# Reshaping an antibody Fv against a bacterial recombinase

The starting design is an antibody Fv whose heavy chain (HC) and light chain (LC) grip two helices and a strand of a bacterial recombinase, or possibly one domain of it.

Target: MKWTVSIRARAEADLAEAQQWYNRQQPGLGENFLDEIGRAVDILTHCPDLHPVYYRGFRRVLCRRFPYKIFYRIDDDQVIVFRVLHARRDHPQHLPG

Starting design: VH: EVQLVESGGGLIQPGGSLRLSCAASGFTFDIYLMSWVRQAPGKGLEWVSVITNSGKTYYADSVKGRFTISRDNSKNTLYLQMSSLRAEDTAVYYCARYFWSLPPYWGQGTMVTVSS VL: DIQMTQSPFTLSASVGDRVTITCRASQSIDISLNWYQQKPGKAPKLLIYAASYLASGVPSRFSGSESGTDFTLTISSLQPEDFATYYCQQSFSNRYTFGQGTKVEIK

This is the structural model for those sequences.
């Protein structure tokens, strides 16, 4: 079974901010960042329950090549991405209740 | 760098068929959603179709049943097979790459003219 | 489909004017809205994405905001190169629909 992926507005903003930040550091780096997020999300479409629940139903996965974590929930046949945060921002207060 | 190059446009009679191609480079093709957008002369932008990274397809009502979007991930190429063409299909067709809801990168477009 | 309704359809303005264009979605699209600028004979150019984030190289006189399903593009001081047609596009669903466009003309 392959899950569909939905990206919430706050996660979209997280991705936009990170992409812009990386592109300011080095041209093209923001594109590399999106590629690595895309690879991580693709894995979730096959095995979304591989990672344990972290906080209030949220699960997390660490992006290997960038210091970012993807926070998501599984809801029926969907993987819902809520936040994409820098690893040093891994606090429950950044997740919806 | 991201590049999208459309080809296959031309002049065709009503009822005819035409296949558009979009060659992609500079990114990992198979993890992105790919889309076609068109613009008739003097008119606004119209979304035509999308194919997801998993292969699911969606079509605007104006082209559903007549157009088929497909992708070949081994060749980094997006296709639009158009059939039963009508005069209102006359437009510049753009290839676009989406990362989910984030905005697309656009190609330069290829012109399709449907005329007697 | 999610319908995107732009207003006004045409807008006449002078250099230096503050220009506001609105786009209303037929349902909630969170912040998944893009704004494009298109000049005659050219491909559309992305100005704003995620409702309020400026694309690379876009001047700071462009800004975007949202309130519910209403989205606004603002040009704080219109420049000669800003006379163009502007489109909104929702990217919330996999059916990426556009607004009808707003042509900004010289008064």
């Amino acid at each position: 079974m392959k899950w569909t992926v939905s990206i919430r507005a706050r996660a979209e903003a997280d991705l936009a901010e990170a992409q812009q930040w990386y592109n300011r550091q080095q041209p093209g780096l923001g594109e590399n960042f999106l590629d690595e997020i895309g690879r991580a999300v693709d894995i979730l479409t096959h095995c979304p329950d591989l990672h344990p629940v972290y906080y209030r139903g949220f699960r997390r996965v660490l992006c290997r090549r960038f210091p970012y974590k993807i926070f998501y929930r599984i809801d029926d046949d969907q993987v819902i991405v809520f936040r994409v945060l820098h690893a040093r921002r891994d606090h429950p207060q950044h997740l919806p209740g | 760098e991201v590049q999208l190059v459309e080809s296959g446009g031309g002049l065709i009679q009503p009822g005819g068929s035409l296949r558009l191609s979009c060659a992609a480079s500079g990114f990992t093709f198979d993890i992105y959603l790919m889309s076609w957008v068109r613009q008739a002369p003097g008119k606004g932008l119209e979304w035509v179709s999308v194919i997801t990274n998993s292969g699911k397809t969606y079509y605007a009502d104006s082209v559903k049943g007549r157009f088929t979007i497909s992708r070949d991930n081994s060749k980094n190429t997006l296709y639009l097979q158009m059939s039963s063409l009508r005069a209102e299909d006359t437009a510049v067709y753009y290839c676009a790459r989406y990362f989910w809801s984030l905005p697309p990168y656009w190609g330069q477009g290829t012109m399709v003219t449907v005329s007697s | 489909d999610i319908q995107m309704t732009q207003s006004p359809f045409t807008l006449s303005a002078s250099v230096g004017d503050r220009v506001t264009i609105t786009c209303r979605a037929s349902q909630s699209i969170d912040i998944s809205l893009n704004w494009y600028q298109q000049k005659p004979g050219k491909a559309p150019k992305l100005l704003i994405y995620a409702a309020s984030y400026l694309a690379s190289g876009v001047p700071s006189r462009f800004s975007g905001s949202e309130s519910g399903t209403d989205f606004t593009l603002t040009i704080s001081s219109l420049q000669p190169e800003d006379f163009a047609t502007y489109y909104c596009q929702q990217s919330f669903s996999n059916r990426y629909t556009f607004g009808q466009g707003t042509k900004v003309e010289i008064k």

Numbering runs sequentially along each chain. The LC lies along the target helix carrying Glu12 and Glu17, while CDR-H1 meets the other at Asp35. Between them, CDR-H3 reaches a hydrophobic patch around target Ile7, Leu34 and Val41.

Every structure and outcome here is a model's prediction, not a laboratory measurement. Each round is compared with the parent, the best design so far.

## Round 1

HC Y105H and LC Y53N replace tyrosines that hydrogen-bond to target Glu31 and Glu17, respectively. Swap them in and the Fv is predicted to bind more weakly. It has no reliable pose, and either lost bond could contribute.

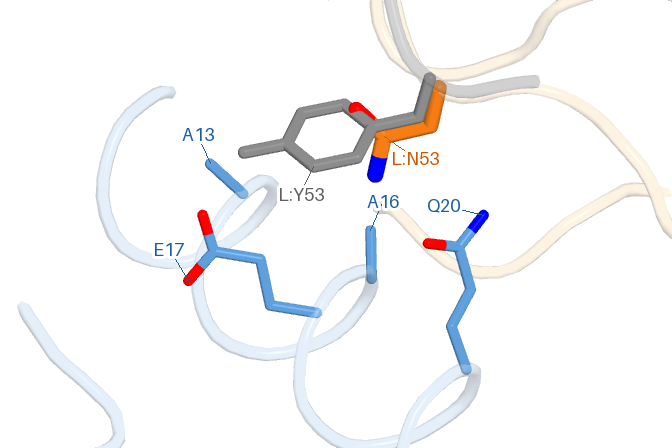
LC Y53N overlaid on the parent's pose near target Ala16 and Glu17, with the old side chain gray, the new orange and target residues blue. Here and below, any dashes link polar atoms that lie close in one sampled model; the text counts only contacts that most of the models share.

## Round 2

HC L102H changes a leucine against target Glu12, Leu15 and Leu34; LC I31T, an isoleucine against target Ala9 and Ala13. This variant is expected to bind less tightly than the parent. Its placement is uncertain, but both substitutions put polar groups against largely nonpolar surface.

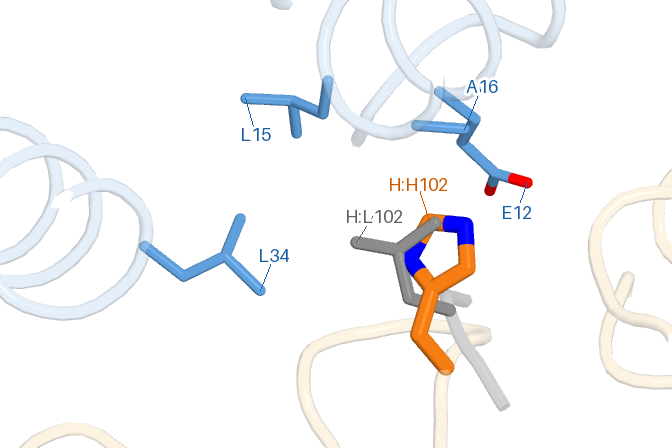
HC L102H with target Glu12, Leu15 and Leu34.

## Round 3

HC W100F shrinks the ring on target Val5, Ile7 and Val41, and HC P103R replaces a proline with no steady contact. Together they tighten predicted binding and become the parent. Phe100 keeps Ile7 and Val41, while Arg103 takes over the salt bridge to target Glu31 from HC Arg97. HC Lys56 also pairs with target Asp77, so the gain may have several sources.

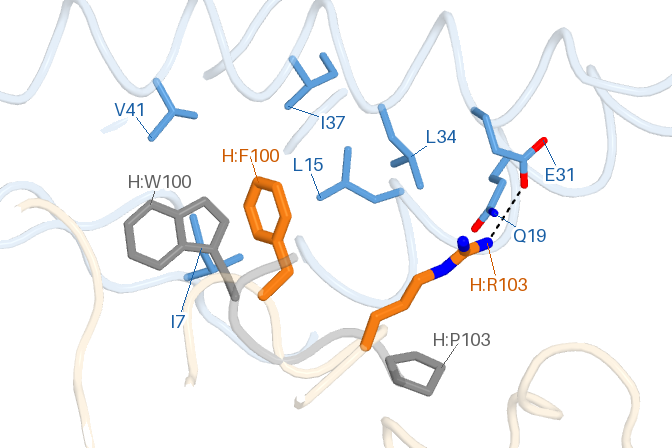
HC W100F and P103R with target Ile7, Glu31 and Val41.

## Round 4

HC F100S removes the ring on target Ile7 and Val41, and LC D30F removes a salt bridge to target Arg10. With both, the Fv ends up a far weaker predicted binder. No dependable pose emerges; serine probably leaves the hydrophobic patch uncovered, though the lost charge may matter too.

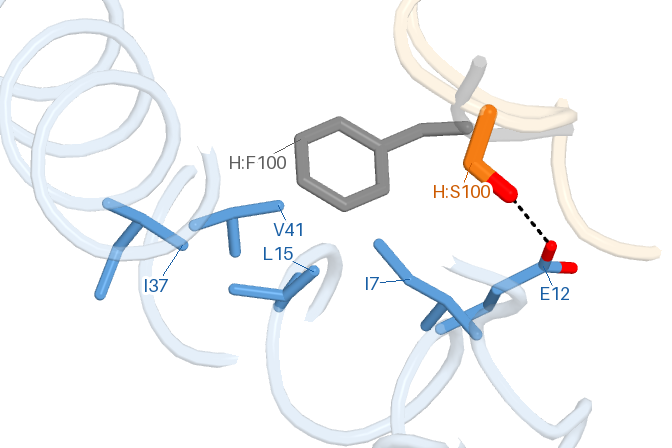
HC F100S with target Ile7 and Val41.

## Round 5

HC S101L enlarges a serine grazing target Glu12, and HC R103P gives up the bridge to target Glu31. The variant should bind far less tightly, according to the model. The pose is unresolved, but leucine may crowd Glu12 just as the loop loses a charged anchor.

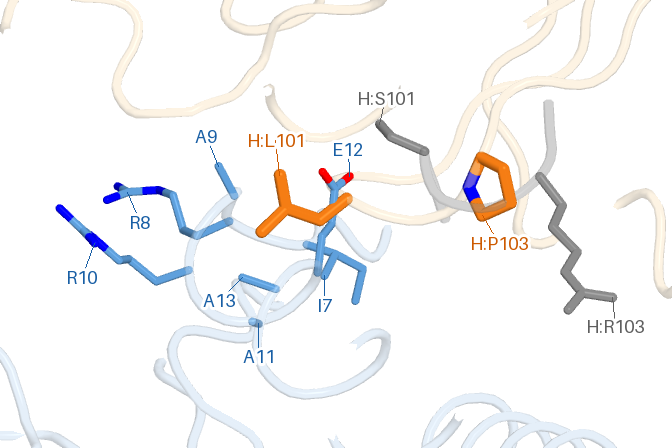
HC S101L and R103P overlaid on the parent's pose near target Ile7 and Glu12.

## Round 6

HC N53Q lengthens an asparagine bonded to target Thr4 and the Trp3 backbone; LC N94F replaces one with no steady partner. Built into the parent, they strengthen predicted binding and are carried forward. Gln53 reaches the target Val5 backbone, and Phe94 covers target Thr4 and Ser6. Engaging this strand from both chains probably helps.

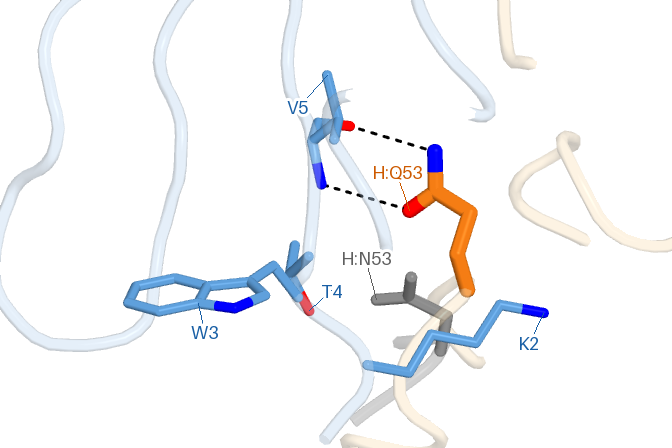
HC N53Q with target Trp3, Thr4 and Val5.

## Round 7

HC Q53N shortens the side chain bonded to target Val5, and LC F94W enlarges the ring on target Thr4 and Ser6. These yield a weaker predicted binder. Trp94 keeps the same partners, while Asn53 falls back to the target Trp3 backbone. That hints that glutamine's reach matters, although tryptophan may carry its own cost.

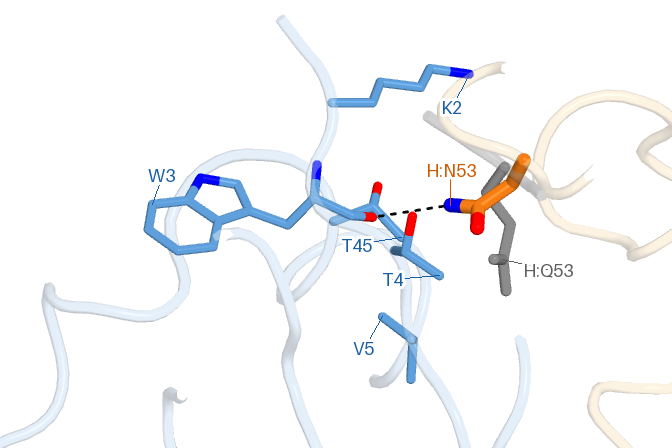
HC Q53N with target Trp3, Thr4 and Val5.

## Round 8

HC Q53Y and S54R replace residues bonded to target Val5 and Thr4, while LC Y53T removes the ring on target Ala13 and Glu17. The variant is expected to bind far less tightly. It cannot be placed with confidence; two bulky residues may not fit against the strand.

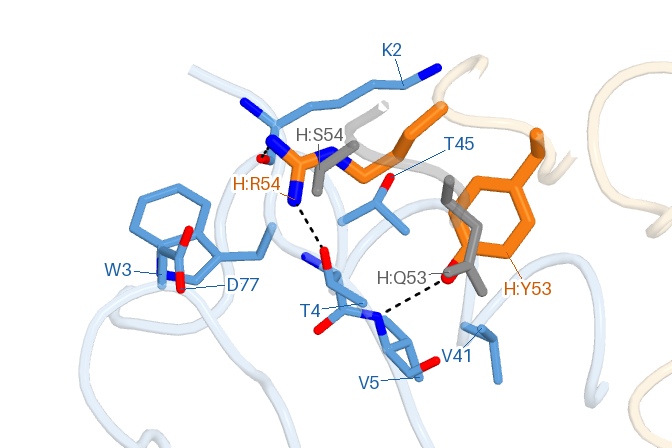
HC Q53Y and S54R with target Trp3, Thr4 and Val5.

## Round 9

HC S101G deletes a hydroxyl now bonded to target Glu12, and LC Y53H changes the ring on target Ala13 and Glu17. The pair roughly preserves predicted binding, and the parent stays. Gly101 only brushes Glu12, and His53 leans on target Gln20. The serine's bond seems dispensable, and another flat ring tolerable.

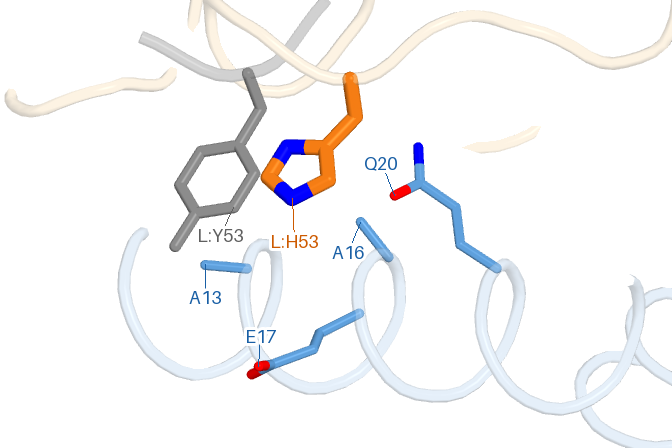
LC Y53H with target Ala13, Glu17 and Gln20.

## Round 10

HC D30Y removes a like charge near target Asp42. Alongside it, HC I31T changes a contact with target Gly38 and Asp42, and HC F99E one with target Ile7 and Val41. Make all three and predicted binding is weaker. Tyr30 hydrogen-bonds to Asp42 and Thr31 still touches it, but Glu99 merely grazes target Leu34. A carboxylate at the hydrophobic patch plausibly outweighs any relief of repulsion.

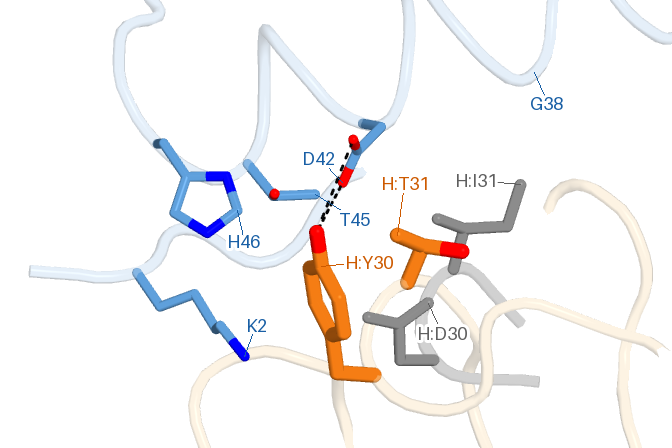
HC D30Y and I31T with target Gly38, Asp42 and His46.

## Round 11

HC R103T replaces an arginine now only skimming target Gln19 and Leu34; LC D30F, an aspartate now without steady contact. This variant is predicted to bind less tightly. Thr103 meets Leu34 and Phe30 covers target Ala9 and Ala13, but HC Phe99 loses target Val41 and LC Phe94 loses target Thr4. The new packing may come at the expense of better contacts.

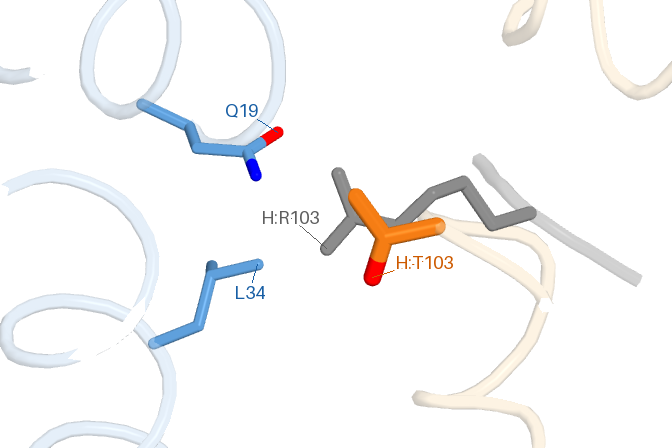
HC R103T with target Gln19 and Leu34.

## Round 12

HC S54Y replaces the serine against target Trp3 and Thr4, and LC L54I alters a marginal contact with target Gln20. They loosen predicted binding sharply. Ile54 gains a backbone bond to Gln20, while Tyr54 trades the Thr4 hydrogen bond for packing on target Val5 and Thr45. As in round 8, HC position 54 seems to resist bulk.

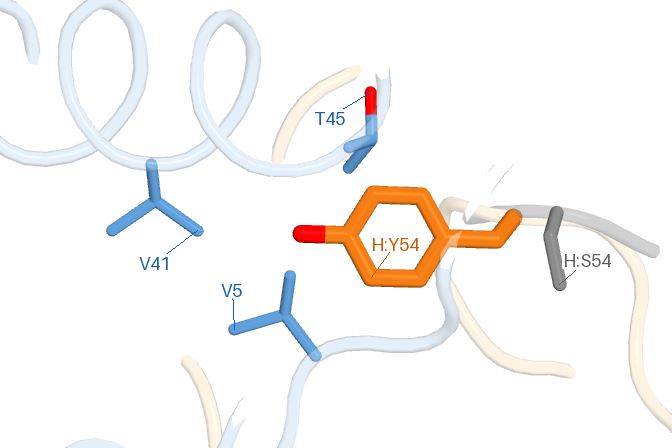
HC S54Y with target Val5 and Thr45, the parent overlaid on the new pose.

## Round 13

HC K56Y removes the salt bridge to target Asp77, and HC R103L replaces the arginine near target Gln19 and Leu34. Swap these in and the modelled binder is far weaker. The pose shifts, with Tyr56 on target Thr4 and Leu103 on Gln19 and Leu34. Such packing apparently cannot replace two positive charges facing acidic surroundings.

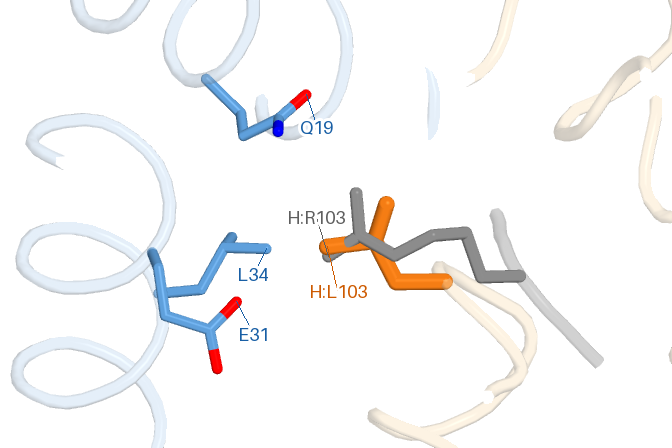
HC R103L with target Gln19, Glu31 and Leu34.

## Round 14

HC F29Y changes a residue with no steady contact, HC F100I the ring on target Ile7, Leu15 and Ile37, and HC S101N the serine bonded to target Glu12. The variant is predicted to bind far more tightly and becomes the parent. In a shifted pose, Ile100 sits on target Val5, Ile7 and Val41, and Asn101 hydrogen-bonds to the Ile7 backbone. Tyr29 makes no lasting contact. A closer fit to the strand is the likely reason, though no substitution is tested alone.

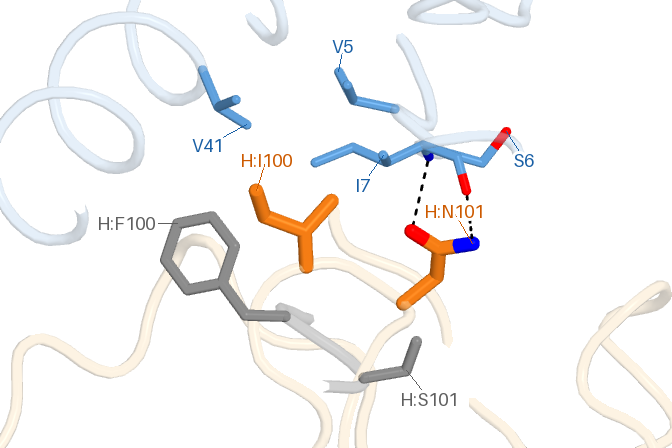
HC F100I and S101N with target Val5, Ile7 and Val41, the parent overlaid on the new pose.

## Round 15

LC A50N enlarges an alanine against target Glu12, and LC Y53I replaces the tyrosine spanning target Ala13, Ala16 and Glu17. Introduced together, they weaken predicted binding. Asn50 scarcely reaches the helix, Ile53 loses steady contact, and the Fv shifts, breaking HC bonds to target Thr4 and Val5. The LC's hold on the helix may help position the HC.

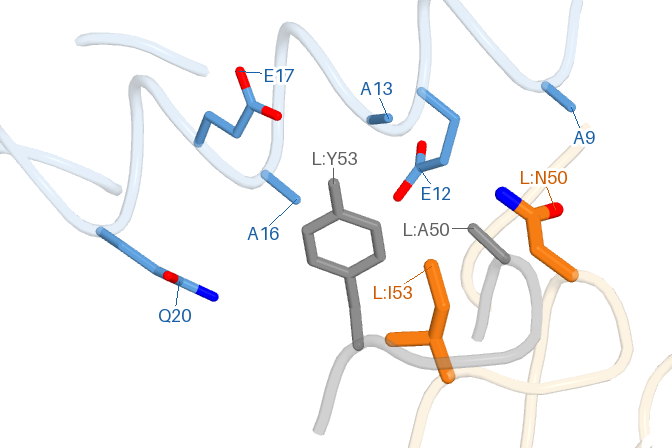
LC A50N and Y53I with target Glu12, Ala16 and Glu17.

## What the target wants

The best design comes from round 14, with a confidently modelled interface and predicted binding far stronger than the start's. It carries HC F29Y, N53Q, W100I, S101N and P103R, plus LC N94F.

Final design: VH: EVQLVESGGGLIQPGGSLRLSCAASGFTYDIYLMSWVRQAPGKGLEWVSVITQSGKTYYADSVKGRFTISRDNSKNTLYLQMSSLRAEDTAVYYCARYFINLRPYWGQGTMVTVSS VL: DIQMTQSPFTLSASVGDRVTITCRASQSIDISLNWYQQKPGKAPKLLIYAASYLASGVPSRFSGSESGTDFTLTISSLQPEDFATYYCQQSFSFRYTFGQGTKVEIK

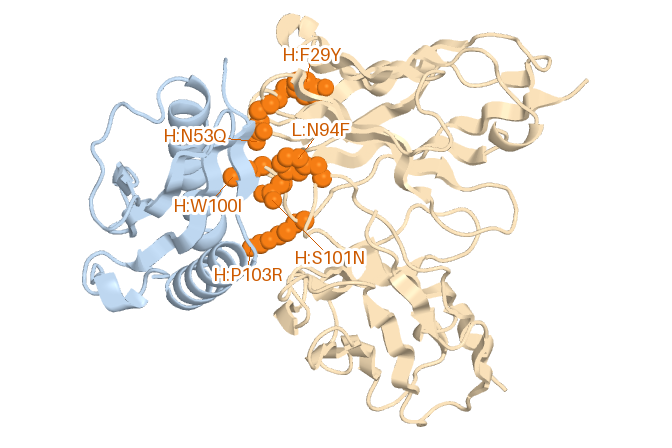
The final complex, target pale blue and binder pale orange, with side chains that differ from the start as orange spheres.

Although substitutions were always tested in combination, the predictions favor hydrophobic side chains at HC 99, 100 and 102, covering target Val5, Ile7, Leu34 and Val41. Along the target strand, they favor backbone hydrogen bonds from HC Gln53 and Asn101, a small serine at HC 54, and phenylalanine at LC 94. At the edges, they prefer HC Lys56 facing target Asp77, HC Arg103 near target Gln19, and an aromatic ring at LC 53 against the helix.

They argue against polar or charged residues on the hydrophobic patch, bulk at HC 54, and trading the edge charges for extra packing.